Interviewer: The target is a DUF3848 domain-containing protein from a Clostridiales bacterium: MDTQQNLEWLLKEMSSKEFRAIKDRLPDILGSFLAYDLHFMRLTGVLDENGEAGENEYDEDEAFEFIYDAWLSDHPGEEDDDMLIASVLNRYMELQAEYL

The starting design is a 93-residue minibinder: MRRLSEEELPKLYRELIRAMLRHLGADNLVEFYYKMKEISKEEDVEEKVEKAVEALRREIEENASPEDREFLRRFVEEHFDNLKRVFKRLFER

Co-folded model of the target and the binder:
Amino acid sequence: MDTQQNLEWLLKEMSSKEFRAIKDRLPDILGSFLAYDLHFMRLTGVLDENGEAGENEYDEDEAFEFIYDAWLSDHPGEEDDDMLIASVLNRYMELQAEYL
Amino acid sequence: MRRLSEEELPKLYRELIRAMLRHLGADNLVEFYYKMKEISKEEDVEEKVEKAVEALRREIEENASPEDREFLRRFVEEHFDNLKRVFKRLFER
């Protein structure tokens, strides 16, 4: 439920000029980023198993690399979009820092 | 710079993307992406690679701050032959 609300907010914030060409792809991309981000936070101890604050700090550079690698691993053969995905991910992380 | 293996070329591509994102910003990276899509419509792979390199250098010169421009120039110079191979790999599908 909170994830769906987060996704809808991200979609509203990111249907801007620079991402207009992939607007139809944003739901899948951002939904995946949210899932990968959550997995990263649990894996690294930023969140505990109940989804509450864990012992470790969120490292944005590690998160970016984890999420980006996860996307690319799940979408082989789309390499010519990698620059666009990196741009979306960068904006996603800026927005997520503001969301909460 | 040494000739990278085929397995190392995707890593260099990601390093380029990260460097461009950090030093040119997301808007300029998206702009370069669209230029790459237009270049990909051409027929000759060697021409596409040369145009991609030229487009990359133009992005750096036109849109980077002086500080970022010097960093990106060095990155491209150090990796020049391997970056051409990265672009060739991308255009050869």
């Amino acid at each position: 439920m909170d994830t769906q609300q987060n996704l809808e907010w991200l979609l509203k914030e990111m249907s801007s000029k620079e991402f207009r060409a992939i607007k139809d792809r944003l739901p899948d991309i951002l939904g995946s980023f949210l899932a990968y981000d959550l997995h990263f936070m649990r894996l690294t101890g930023v969140l505990d198993e109940n989804g509450e604050a864990g012992e470790n700090e969120y490292d944005e550079d590690e998160a970016f690399e984890f999420i980006y690698d996860a996307w690319l691993s799940d979408h082989p053969g789309e390499e010519d979009d990698d620059m666009l995905i990196a741009s979306v991910l960068n904006r996603y992380m800026e927005l997520q820092a503001e969301y909460l | 710079m040494r000739r990278l293996s085929e397995e190392e070329l995707p890593k260099l591509y990601r390093e380029l993307i990260r460097a461009m994102l950090r030093h040119l910003g997301a808007d300029n990276l998206v702009e370069f992406y669209y230029k790459m899509k237009e270049i990909s419509k051409e027929e000759d792979v060697e021409e596409k690679v040369e145009k991609a390199v030229e487009a990359l250098r133009r992005e750096i010169e036109e849109n980077a701050s002086p500080e970022d421009r010097e960093f990106l120039r060095r990155f491209v110079e150090e990796h020049f032959d391997n970056l051409k191979r990265v672009f060739k790999r991308l255009f050869e599908r």

Where do they meet?

Designer: Mainly, the binder's first two helices lie against a largely helical target surface. There, the target's hydrophobic Phe64, Tyr68, Met83 and Leu84 sit among acidic residues, including Glu18, Asp61, Glu65, Asp69 and a run from Glu79 to Asp82. Every structure and binding outcome here is predicted, not measured. Each mutant is compared with the template, the best design so far.

Interviewer: The binder's Leu16, in helix 1, makes no lasting target contact. Suppose L16P were introduced. What would happen to binding?

Designer: It would probably weaken, and no reliable bound arrangement emerges. Proline lacks the amide hydrogen a helix needs, so it may distort the one carrying much of the interface.

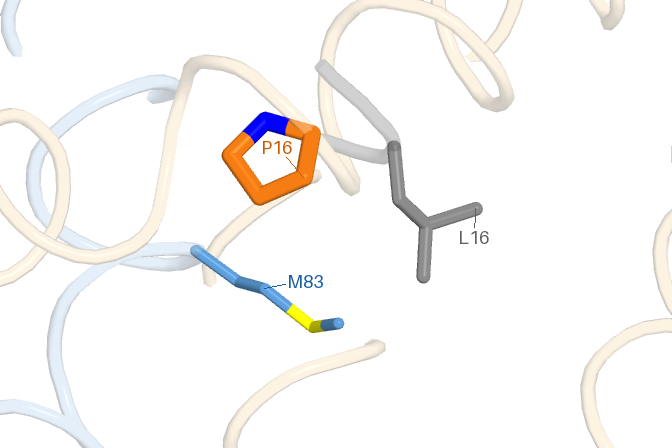
L16P overlaid on the template near target Met83, with old side chains gray, new ones orange and target residues blue. Throughout, dashed lines are the polar contacts of just the one model drawn; the description keeps to bonds found in a majority of the models.

Interviewer: In helix 2, Tyr33 hydrogen-bonds to the target's Asp81 and rests on Met83 and Leu84. Gain, loss or no change from Y33H?

Designer: A predicted gain, so this becomes the template. Histidine keeps both packing contacts without the hydrogen bond. The smaller ring may fit more comfortably, though the contacts alone don't explain the improvement.

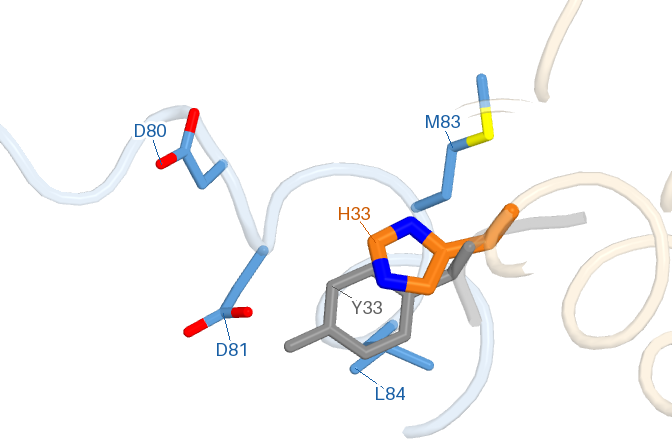
Y33H beside target Asp81, Met83 and Leu84.

Interviewer: Arg14 forms salt bridges with the target's Glu65 and Asp69, Arg22 forms one with Asp61, and Phe32 lies against Met83. Does R14S/R22Q/F32D favour binding or disfavour it?

Designer: It strongly disfavours it in the prediction, leaving no convincing complex. Removing positive charges and swapping an aromatic ring for an acid probably suits this acidic surface poorly, but the three effects can't be separated.

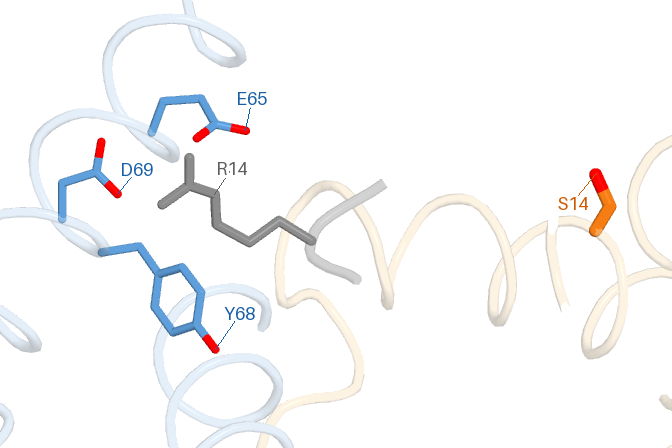
R14S overlaid on the template near target Glu65, Tyr68 and Asp69.

Interviewer: In helix 2, Asp27 sits near the target's like-charged Glu18, and Leu29 touches Met83. What would D27S/L29S do?

Designer: Binding would likely improve, and both changes carry forward. Ser27 only grazes Glu18, while Ser29 still meets Met83. Elsewhere, binder Met20 reaches Met83, Val30 reaches Phe19, and Lys37 pairs with Asp81. Relief of charge repulsion is plausible, though neither change is tested alone.

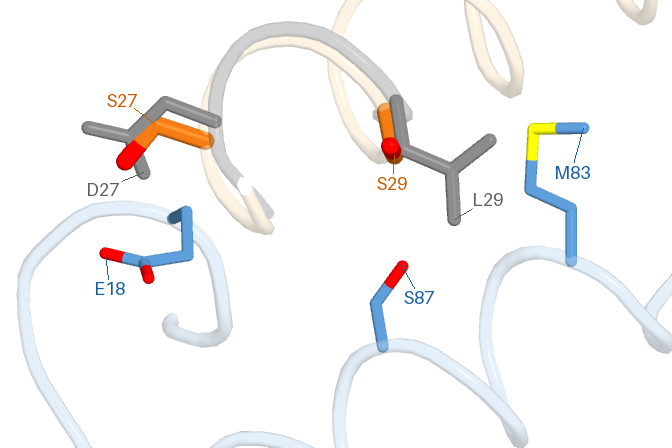
D27S/L29S with target Glu18, Met83 and Ser87.

Interviewer: Binder Arg18 bridges to the target's Asp61 and Glu65 and touches Phe64. Leu21 contacts Phe64, Ala86, Ser87 and Asn90, while Val53, in helix 3, has no regular partner. Gain, loss or no change from R18I/L21A/V53I?

Designer: A large predicted gain, and all three enter the template. Ile18 lies against Phe64, Glu65 and Tyr68. Ala21 touches Ala86 and hydrogen-bonds through its backbone to Asn90, and Ile53 stays off the interface. Binder Arg22 engages Asp61 and Phe64, and Ala26 meets Phe19, although the Ser29 and Lys37 contacts go. Covering the aromatic patch with a branched hydrocarbon, with less bulk nearby, may seat the helix better, but the credit belongs to the set.

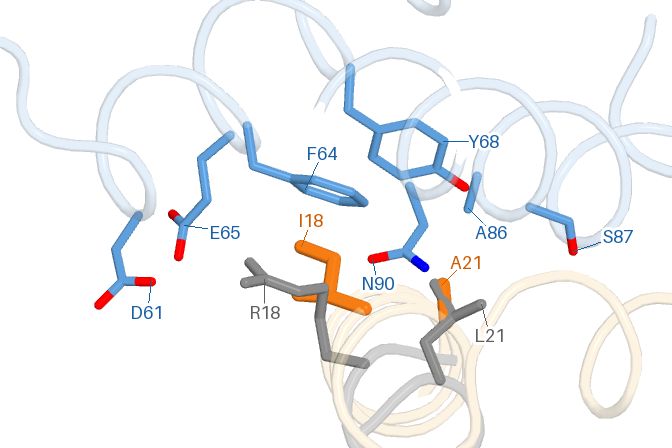
R18I/L21A with target Phe64, Glu65, Tyr68, Ala86 and Asn90.

Interviewer: Ala26, in helix 2, now rests on the target's Phe19. Does A26R favour binding or disfavour it?

Designer: It is predicted to disfavour it heavily, with no dependable placement of the binder. The target's Arg91 is nearby, so a long, positive side chain may be both repelled and hard to accommodate.

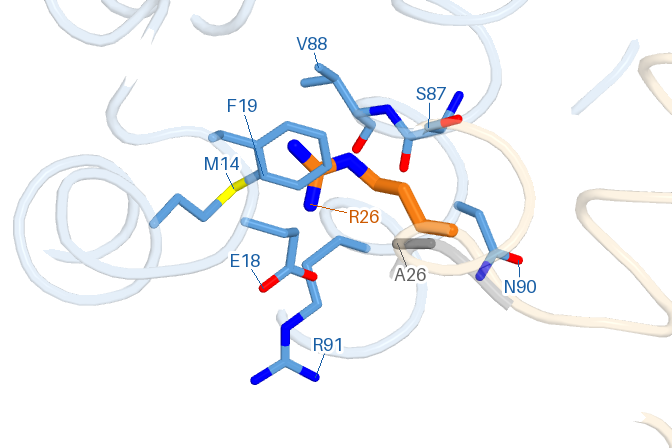
A26R overlaid on the template near target Glu18, Phe19 and Arg91.

Interviewer: Tyr13, in helix 1, has no persistent target contact in this template. Suppose Y13R were introduced?

Designer: Binding would likely improve, and the change is kept. Arg13 lies along the target's Asp82, forms a salt bridge with it, and hydrogen-bonds to the backbone of Glu79. Its reach and charge seem well matched to that acidic stretch.

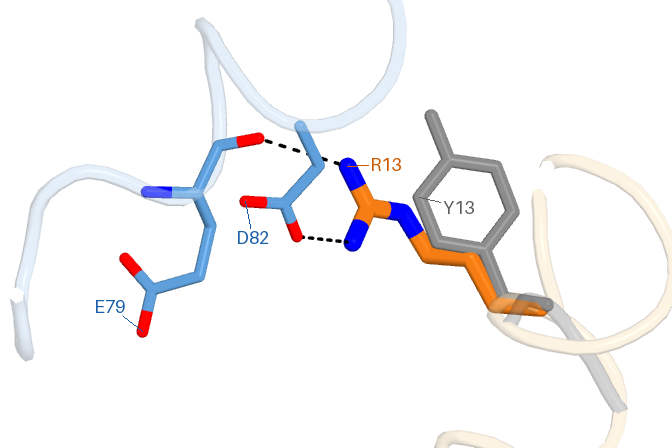
Y13R with target Glu79 and Asp82.

Interviewer: His33 sits against the target's Met83 and Leu84. Gain, loss or no change from H33M?

Designer: A predicted loss, so histidine stays. Methionine touches the same residues, which leaves the difference unexplained. Since histidine also beats tyrosine, a compact polar ring may suit this boundary between hydrophobic and acidic residues.

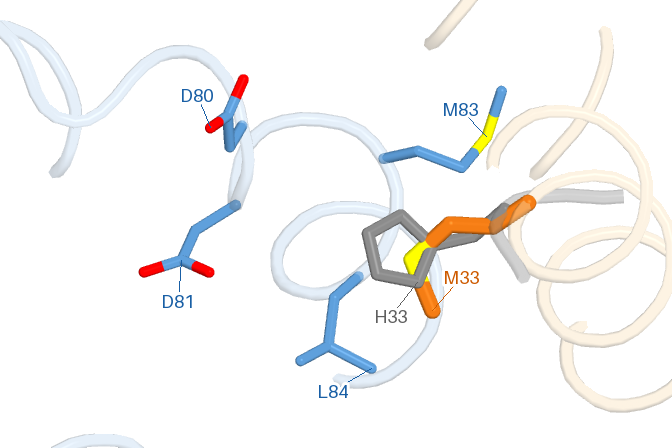
H33M beside target Asp81, Met83 and Leu84.

Interviewer: Ile17, in helix 1, contacts the target's Asp82 and Met83. Does I17F favour binding or disfavour it?

Designer: Neither, the prediction suggests, so isoleucine remains. Phenylalanine keeps both partners. Binder Arg14 and Arg22 pick up contacts, while Arg13 loses some and Ala21 loses its hydrogen bond, so the effects may cancel.

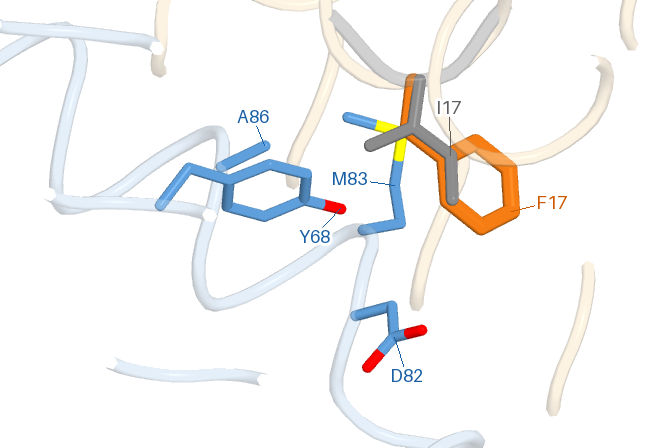
I17F with target Tyr68, Asp82 and Met83.

Interviewer: Binder Arg22 leans on the target's Phe64 and Asp61, forming a salt bridge with the latter. What would R22E do?

Designer: Binding would probably weaken, so the template stands. Glutamate puts a negative charge beside Asp61, presumably turning attraction into repulsion, and the Phe64 contact goes too.

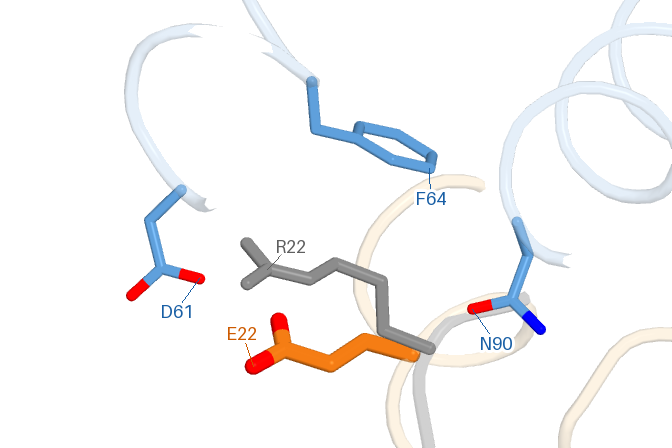
R22E with target Asp61 and Phe64.

Interviewer: Binder Ile18 covers the target's Phe64, Glu65 and Tyr68. Gain, loss or no change from I18K?

Designer: A large predicted loss, so isoleucine stays. Lysine bridges to Asp61 and still touches Phe64, but leaves Glu65 and Tyr68. Binder Arg22 loses Phe64, and Ser27 loses a hydrogen bond, despite new contacts from Ala26 and Lys37. Hydrophobic coverage appears to matter more here than a salt bridge.

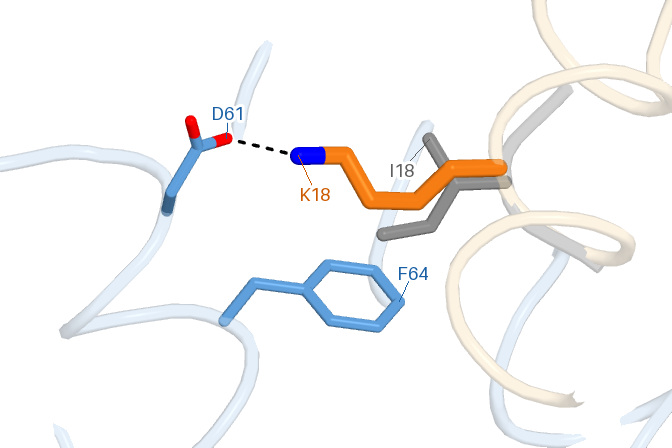
I18K with target Asp61 and Phe64, the template overlaid on the mutant.

Interviewer: In helix 2, Ala26 touches the target's Phe19 and Arg91, Ser27 hydrogen-bonds to Glu18, and His33 meets Met83 and Leu84. Does A26P/S27D/H33Y favour binding or disfavour it?

Designer: It sharply disfavours it in the model, and none is kept. Pro26 retains its neighbours and Tyr33 regains the bond to Asp81, but Asp27 again faces Glu18. Binder Ser29 loses a hydrogen bond to Ser87, and Phe32 loses Met83. Two changes undo parts of earlier gains, which may explain the drop, while proline's share is unknown.

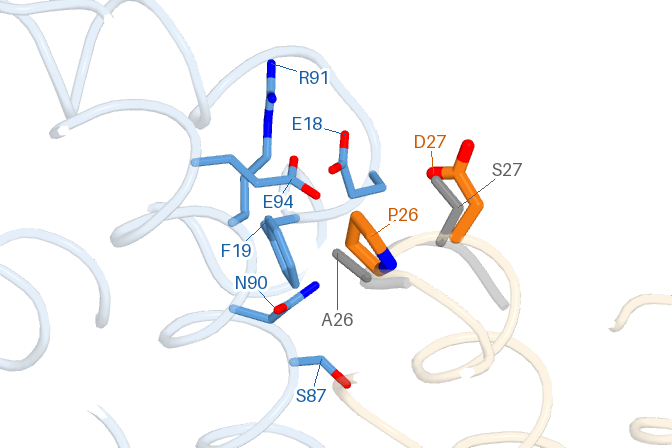
A26P/S27D with target Glu18, Phe19 and Arg91.

Interviewer: Ala26 still has the target's Phe19 and Arg91 as partners. Suppose A26Q were introduced?

Designer: Probably little change in binding, so alanine remains. Glutamine keeps both, also touches Glu18 and Ser87, and hydrogen-bonds to Asn90 and Glu94, while binder Ser27 loses its bond. A longer neutral residue apparently fits, hinting that arginine's trouble is its charge or still greater length.

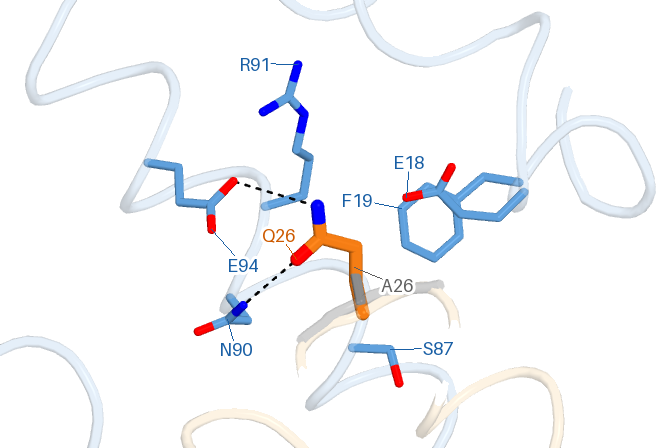
A26Q with target Phe19, Asn90, Arg91 and Glu94.

Interviewer: Ser27 hydrogen-bonds to the target's Glu18. Gain, loss or no change from S27Q?

Designer: No real change is predicted, and serine stays. Glutamine hardly reaches Glu18, so that bond seems dispensable. Avoiding a negative charge may be what counts.

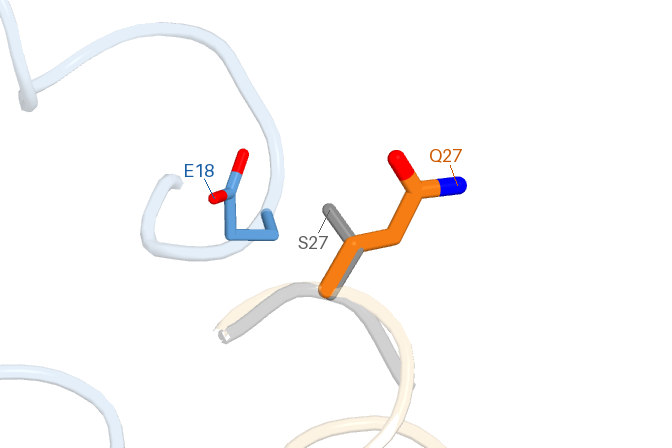
S27Q beside target Glu18.

Interviewer: Arg13 engages the target's Glu79 and Asp82, binder Ala21 meets Ala86 and Asn90, and Ser29 hydrogen-bonds to Ser87. Does R13N/A21Y/S29H favour binding or disfavour it?

Designer: It is expected to disfavour it greatly, so the template holds. The binder shifts, with Asn13 merely brushing Asp82 and Met83, Tyr21 lying on Phe64 and Met93, and His29 bonding to Asn90. Binder Arg14 and Ile17 gain aromatic contacts, but Met20, Arg22 and Ala26 lose packing. Added bulk and the missing salt bridge could both contribute.

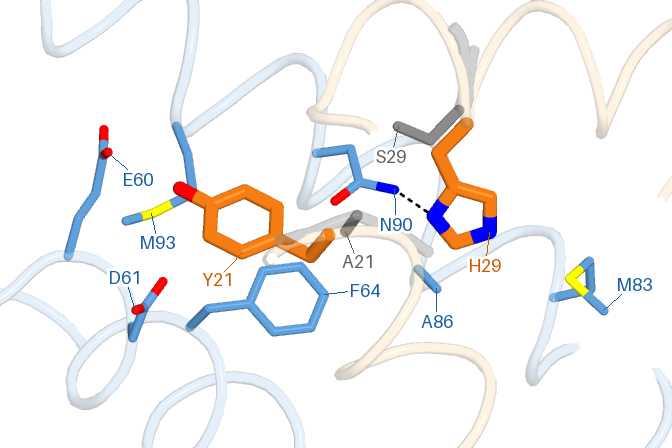
A21Y/S29H with target Phe64, Asn90 and Met93, the template overlaid on the mutant.

Interviewer: Binder Ile18 rests on the target's Phe64, Glu65 and Tyr68, Ser29 bonds to Ser87, and His33 touches Met83 and Leu84. What would I18R/S29F/H33Y do?

Designer: Binding would probably weaken severely, with no trustworthy complex, so none carries forward. Lysine at 18 and tyrosine at 33 already compare poorly, making those positions suspects. Phe29 might also crowd the interface.

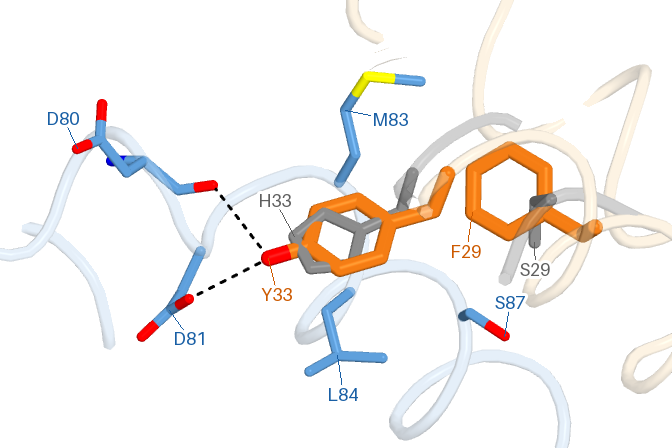
S29F/H33Y with target Asp81, Met83, Leu84 and Ser87.

Interviewer: Binder Ala21 touches the target's Ala86, and its backbone bonds to Asn90. Gain, loss or no change from A21V?

Designer: Essentially no predicted change, so alanine stays. Valine contacts Phe64, Ala86, Ser87 and Asn90, without the backbone bond. Binder Ala26 gains Ser87 as Ser29 loses it. There seems to be room for a slightly larger residue, but no benefit.

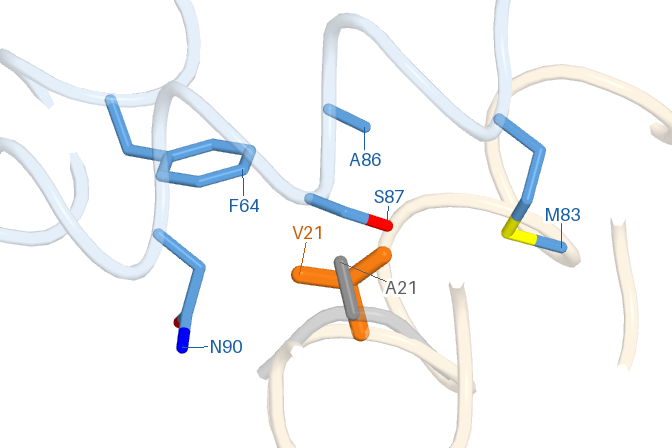
A21V with target Phe64, Ala86, Ser87 and Asn90.

Interviewer: Which design comes out best overall?

Designer: The template carrying Y13R/R18I/L21A/D27S/L29S/Y33H/V53I, predicted to bind far better than the start, with a confidently modelled interface: MRRLSEEELPKLRRELIIAMARHLGASNSVEFHYKMKEISKEEDVEEKVEKAIEALRREIEENASPEDREFLRRFVEEHFDNLKRVFKRLFER

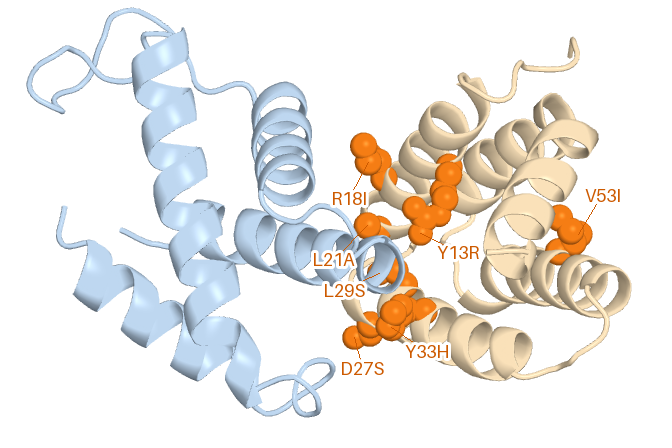
The final complex, with the target pale blue, the binder pale orange and side chains that differ from the start as orange spheres.

Interviewer: What does this target want from a binder?

Designer: The predictions favour hydrophobic packing bordered by well-placed positive charges. On helix 1, isoleucine at 18 covers the target's Phe64 and Tyr68, while isoleucine or phenylalanine at 17 and methionine at 20 meet Met83. Arginines at 13 and 22 pair with Asp82 and Asp61. Arg14 bridges to Glu65 and Asp69, though its value isn't isolated. Position 21 accepts alanine or valine.

On helix 2, they favour histidine at 33 against the target's Met83 and Leu84, with Val30 and Phe32 completing the packing. Neutral residues suit 26 and 27: alanine or glutamine at the first, serine or glutamine at the second. Serine at 29 can bond to Ser87.

They argue against proline at 16, lysine at 18, glutamate at 22, arginine at 26, and tyrosine or methionine at 33. Aspartate at 27 and bulky rings at 21 or 29 look risky too, though that evidence comes only from combined changes. Acidic as this target is, positive charge is predicted to help only at particular positions, and not in place of hydrophobic cover on its aromatic patch.